Interviewer: The target is the sulfurtransferase TusA from Burkholderiales: MEFQKEVDASGLNCPLPILRAKKALAEMQSGEVLHIIATDPGSARDFSAFAKQTGNELIESREEGKTFHFLMRRR

The starting antibody Fv, numbered sequentially along each chain, is: VH: QVQLVQSGAEVKKPGASVKVSCKAFGYTFTEFLIHWVRQAPGQGLEWVGWIVPSSGKTNYAQKFQGRVTMTRDTSISTAYMELSRLRSDDTAVYYCARKDAEEPGWAIWGQGTMVTVSS VL: DIQMTQSPSSVSASVGDRVTIACRASESISDDLNWYQQRPGKAPQLLIYAADTLASGVPSRFSGSGSGTDFTLTINSLQPEDFATYYCQQSWRSTRTFGGGTKLEIK

This is the structural model for those sequences.
């Protein structure tokens, strides 16, 4: 899937991956897609909750090895 | 101490392949992406791609798609970049790099590997 | 891909001078702009990230500014060790791109 911005949040622990994604989404236009790379173990739960709380759409959530990949559409 | 140590210089003929290694020290290898960047003599920096060490997932610059393969061996904390069907304009220093632990930007660079392609 | 244009391609200056290097992105990258210094024969070193934030250990004579498409790197009171090539790099997209570089030569 095509995306417009990437945030590499690897090596960061909760809540920093969410904070970096939030900053990035605020800088994006509605409908644009953010790719987030994270390694914090709680990331899948955190990004699912973040999407629900903010209305940004969680298009994809994958765990590959110990790395998480999220695609979020800016509301 | 966090560092990336690369394999030694290579001399290759056109049409051959080269595989450069990048061994990580002082951190959990699977926690950070490894980027590859090259620099032809007297020229600027050119991003080649990245690899996610935990999964092997890659992203390559379009220019290199089809000729570059990035891999890793997590048991020895080593990333590899292989470039095939070499030509003289592939002569360059190849670097691996990693982002800072807490901030964006690539604070950690390997020492570079000179690859010379000549007949 | 996002094109990064640096100017000038080279500059000649004296110790103590103030030098300004420009970087322009072909589309908005907000503040996702990094600056690297590369001394001859060495790997690049991170100077500035997020357009204006100094990396650890970087002297305060370096500063960055800009947002969107237009960015600058400024060196106040140029020192002999600042003789190097400077590159901007966008980190907005997964496909990273660099400016063409600015070679700083000491008169």

Designer: All structures and binding changes here are computed predictions, unconfirmed by measurement.

Interviewer: Does heavy E31D hurt binding?

Designer: No, predicted binding is essentially unchanged. This CDR-H1 residue trades a backbone hydrogen bond to target S10 for one to target G11. Both use its main chain, which may explain why shortening the side chain matters little. The baseline keeps glutamate.

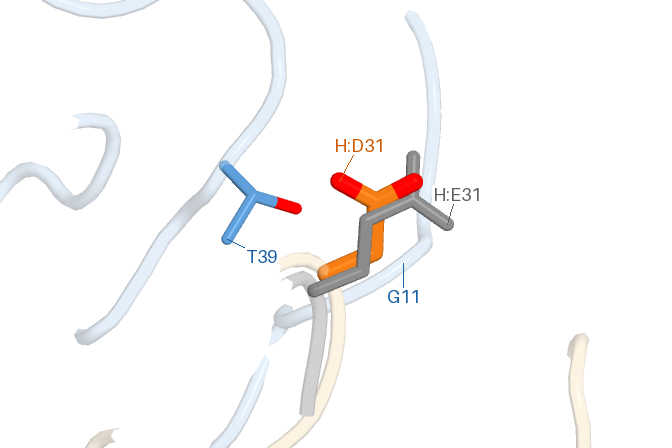
Heavy E31D beside target G11 and T39, with the old side chain gray, the new one orange and target residues blue. Each close-up shows one of several predicted models, with close polar atoms joined by dashes; a bond that most other predictions lack is treated as absent in the text.

Interviewer: Should light S94Y be considered a gain-of-binding variant?

Designer: No, it is predicted to lose much of its binding. The CDR-L3 serine rests against target F3 and E6 and hydrogen bonds to E6. The variant cannot be placed reliably, so it is only an inference that tyrosine is too bulky here.

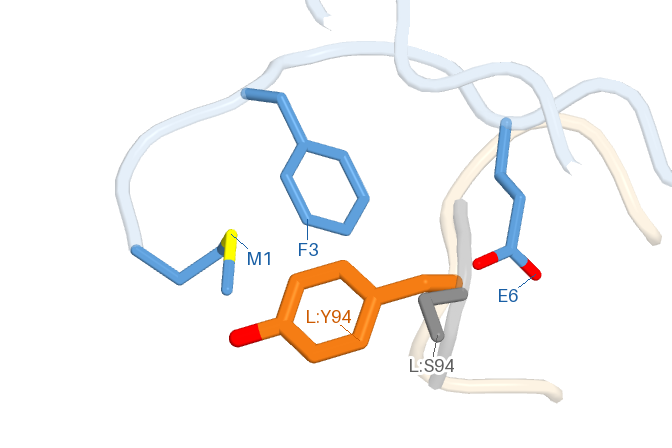
Light S94Y with target M1, F3 and E6.

Interviewer: If light R93K were made, would binding suffer?

Designer: No, it is expected to hold steady. Either side chain only grazes target Q4 and E6 from CDR-L3, and the positive charge is preserved. Arginine stays.

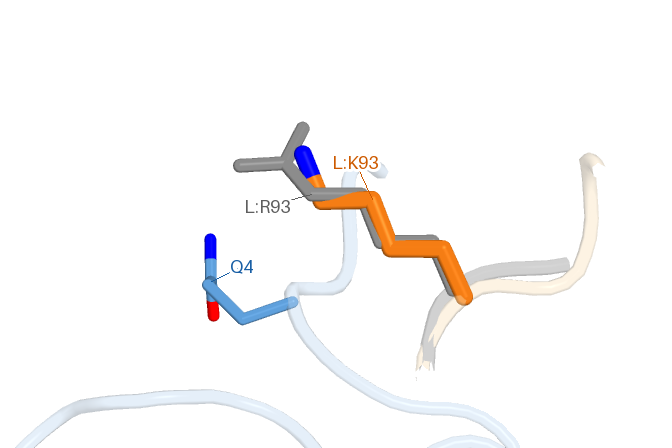
Light R93K with target Q4.

Interviewer: Does heavy A101W tend to improve or spoil binding?

Designer: It is predicted to spoil it badly. The CDR-H3 alanine just brushes target S10, G11 and L12. No dependable complex emerges with tryptophan, perhaps because its large ring lacks room beside that loop.

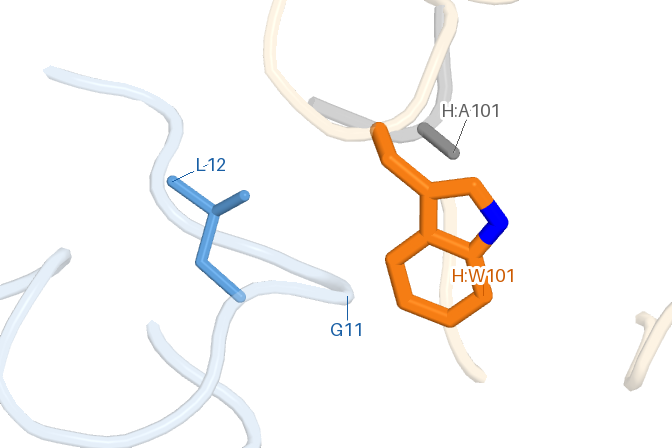
Heavy A101W with target G11 and L12.

Interviewer: Is light S91D expected to enhance or reduce affinity?

Designer: It is expected to enhance it, and it becomes the baseline. The contacts don't explain why, since both residues at this CDR-L3 position hardly reach target K5 and E6. Longer-range attraction between aspartate and K5 is one possibility.

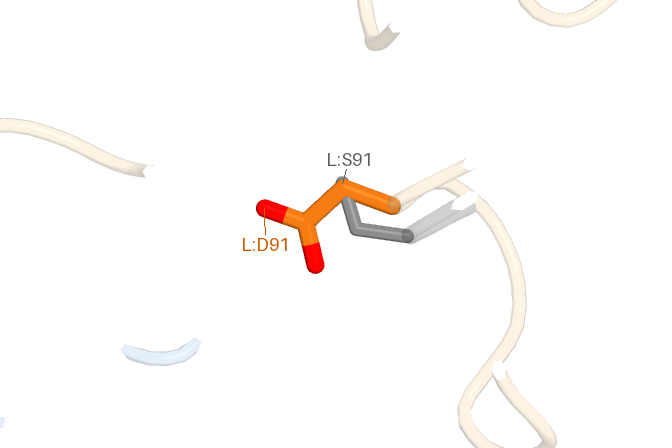
Light S91D, with no target residue near enough to be drawn.

Interviewer: Is binding gained or reduced with heavy E102G plus light W92F?

Designer: Greatly reduced, by prediction. In CDR-H3, glycine loses the backbone hydrogen bond to target R20. In CDR-L3, phenylalanine still meets target K5 and E27 but leaves M28, and its backbone bonds to K5 instead of E6. Light S94 also loses its bond to target E6. This variant cannot divide the blame between the substitutions.

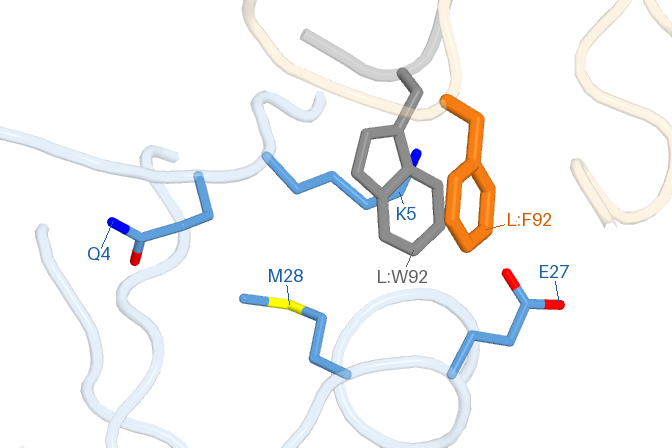
Light W92F from the pair, with target Q4, K5, E27 and M28.

Interviewer: Does heavy F32H hurt binding?

Designer: Yes, predicted binding falls sharply. The CDR-H1 phenylalanine lies against target S10 and G11, which the smaller, more polar histidine scarcely reaches. Light W92 and S94 also lose their hydrogen bonds to target E6, and heavy K57 leaves target H69. The phenyl ring may therefore help seat the whole antibody.

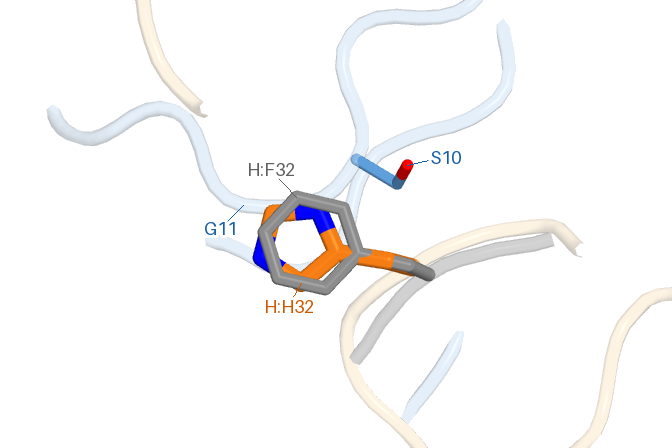
Heavy F32H with target S10 and G11.

Interviewer: Should light W92F alone count as a gain-of-binding variant?

Designer: No, it loses predicted binding, though less than the earlier pair. Tryptophan covers target K5, E27 and M28, whereas phenylalanine covers only K5. The backbone bond to target E6 survives, and light R93 gains contact with target Q4. Lost packing with no polar bond in exchange may be the cost.

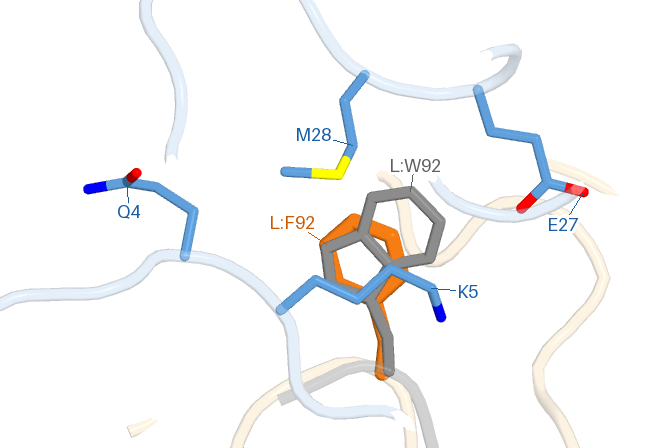
Light W92F with target Q4, K5, E27 and M28.

Interviewer: Would binding suffer with heavy K99E?

Designer: Yes, it is expected to suffer severely. The CDR-H3 lysine sits against target D8 and S10 and hydrogen bonds to the S10 backbone. The variant has no trustworthy placement, but glutamate cannot donate that bond and would plausibly repel D8.

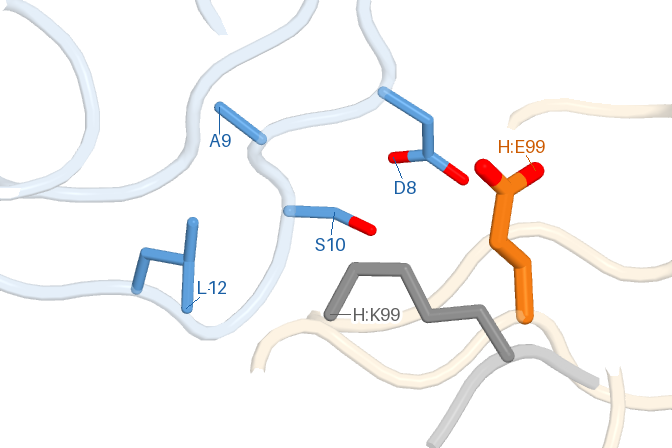
Heavy K99E laid onto the earlier design's pose, with target D8, A9, S10 and L12.

Interviewer: Does heavy K57R tend to improve or spoil binding?

Designer: It improves modelled binding and joins light S91D in the baseline. The CDR-H2 lysine simply leans on target H69. Arginine keeps that contact, hydrogen bonds to H69 and forms a salt bridge with target E64. Its broad guanidinium group seems suited to engaging both partners.

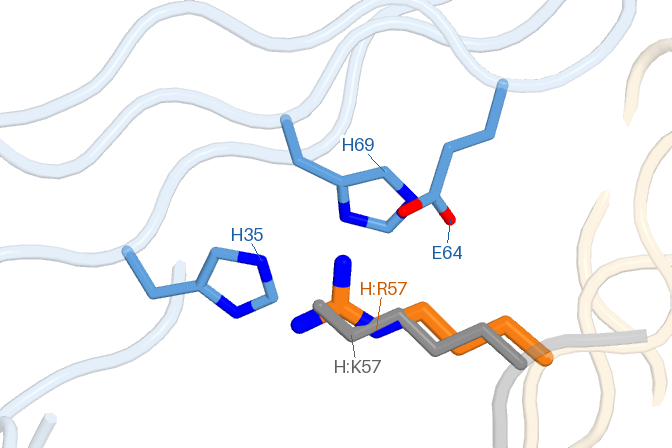
Heavy K57R with target H35, E64 and H69.

Interviewer: Is heavy S54T expected to enhance or reduce affinity?

Designer: It is expected to reduce it greatly. The CDR-H2 serine nestles against target K66 and hydrogen bonds to T67. Threonine retains a hydroxyl, but its extra methyl may crowd the site. That is tentative, as the variant's binding geometry is uncertain.

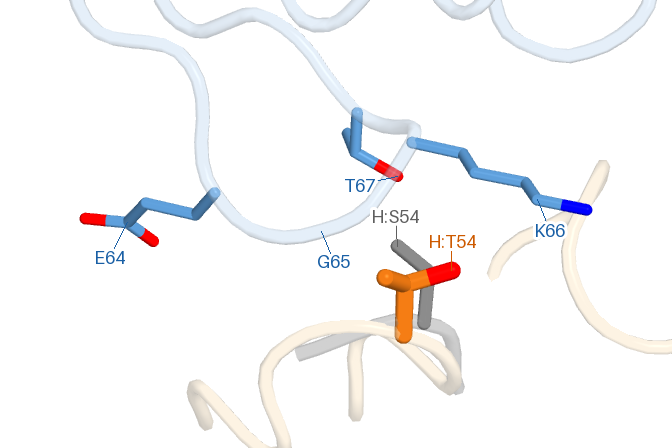
Heavy S54T laid onto the earlier design's pose, with target E64, G65, K66 and T67.

Interviewer: Is binding gained or reduced with light W92S?

Designer: Neither, it is predicted to stay about level. Serine gives up tryptophan's packing and its bond to the target Q4 backbone, and light S94 lets go of target E6. However, the backbone bond to E6 remains, and light S92 and S30 both gain hydrogen bonds to target K5. These may supply the compensation that phenylalanine lacks. The baseline keeps tryptophan.

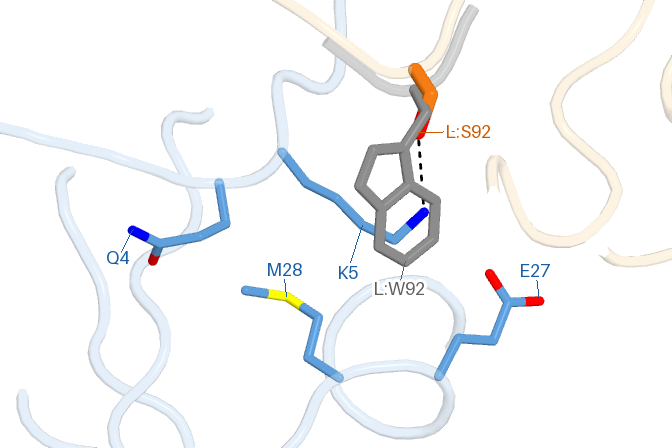
Light W92S with target Q4, K5, E27 and M28.

Interviewer: Does light R93L with light S94R hurt binding?

Designer: Yes, the predicted loss is large. Leucine remains peripheral, while the new arginine lies against target F3 and E6 without serine's hydrogen bond. Heavy R57 also loses its bond to target H69 and nears the like-charged target R62, although light D32 gains a salt bridge to target K23. Losing the serine is a plausible cause, but neither substitution is isolated.

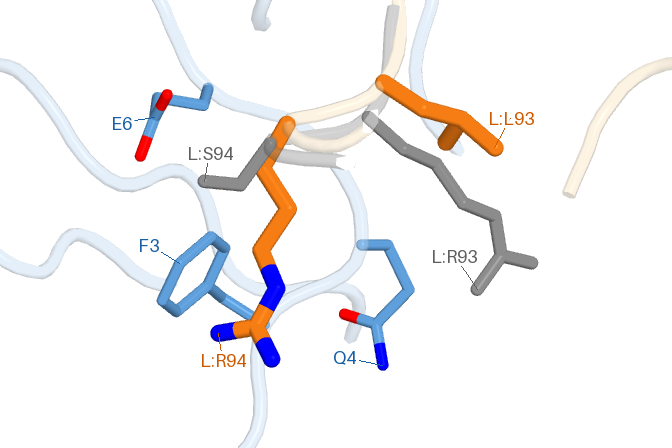
Light R93L and S94R with target F3, Q4 and E6.

Interviewer: Should heavy S54K with heavy S55A be considered a gain-of-binding variant?

Designer: No, computed binding drops steeply. Lysine contacts target G65 in place of K66 and loses the bond to T67, while alanine preserves the contact with target E64. Heavy R57 again loses its bond to target H69 and approaches R62. Given heavy S54T, I suspect position 54, without clearing position 55.

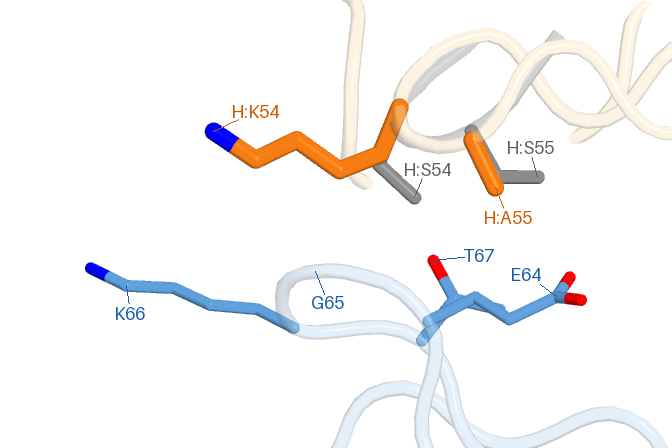
Heavy S54K and S55A with target E64, G65, K66 and T67.

Interviewer: If heavy E31D and heavy K99R were made together, would binding suffer?

Designer: No, predicted binding improves, and both enter the baseline. Arginine keeps lysine's bond to the target S10 backbone, adds a salt bridge to D8 and a bond to its backbone, and reaches L12. Aspartate retains the baseline's backbone bond to target G11 and gains a salt bridge with K66. Heavy E31D alone is neutral in the starting design, which points toward arginine, but both could contribute here.

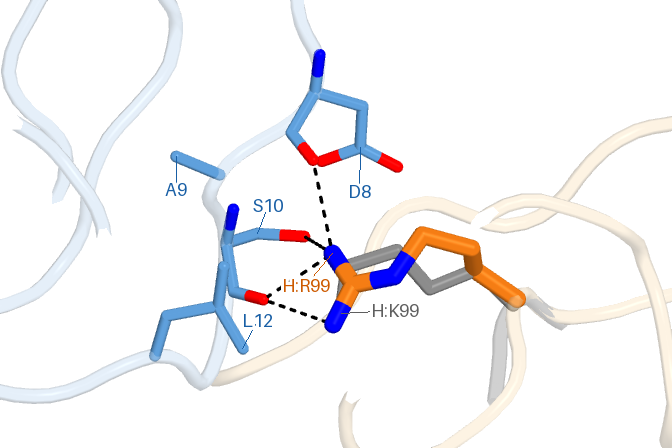
Heavy K99R with target D8, A9, S10 and L12.

Interviewer: Does heavy S54R with light D32E tend to improve or spoil binding?

Designer: It is predicted to spoil it severely. Arginine spreads across target T39, G65 and K66 and bonds to the K66 backbone, but forfeits the bond to T67. In CDR-L1, glutamate keeps the salt bridge to target K5 and adds one to K23. With such gains, the contacts don't readily explain the drop. It fits a need for serine at heavy 54, though either substitution could be responsible.

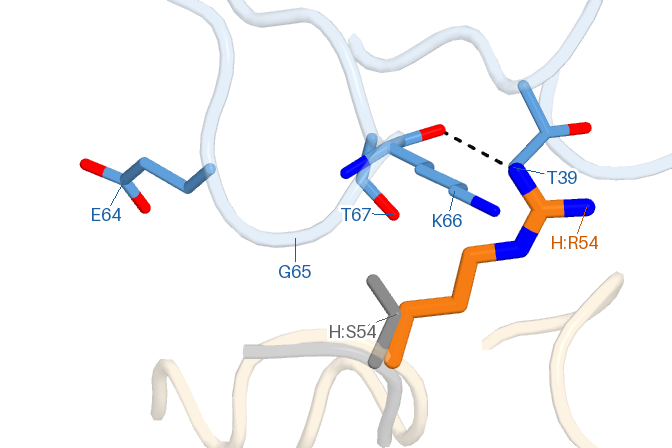
Heavy S54R with target T39, E64, G65, K66 and T67.

Interviewer: Which design comes out best overall?

Designer: The one carrying light S91D and heavy E31D, K57R and K99R. It has a confidently modelled interface and is predicted to bind far better than the start: VH: QVQLVQSGAEVKKPGASVKVSCKAFGYTFTDFLIHWVRQAPGQGLEWVGWIVPSSGRTNYAQKFQGRVTMTRDTSISTAYMELSRLRSDDTAVYYCARRDAEEPGWAIWGQGTMVTVSS VL: DIQMTQSPSSVSASVGDRVTIACRASESISDDLNWYQQRPGKAPQLLIYAADTLASGVPSRFSGSGSGTDFTLTINSLQPEDFATYYCQQDWRSTRTFGGGTKLEIK

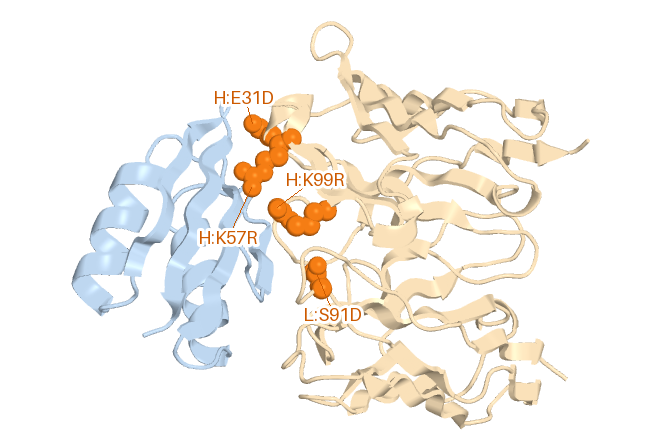
The final complex, with the target pale blue, the binder pale orange and side chains that differ from the start as orange spheres.

Interviewer: What does this target want from a binder?

Designer: The predictions favor arginines that combine salt bridges with hydrogen bonds: heavy R57 at target E64 and H69, and heavy R99 at target D8 and S10, the latter alongside heavy D31 facing target K66. They also favor aspartate at light 91, phenylalanine at heavy 32 against target S10 and G11, and small, hydrogen-bonding serines at heavy 54 and light 94, facing target T67 and E6 respectively. Light 92 accepts tryptophan or serine, but fares worse with phenylalanine.

They argue against enlarging the serines at heavy 54 and light 94, and against tryptophan at heavy 101, histidine at heavy 32 or a negative charge at heavy 99.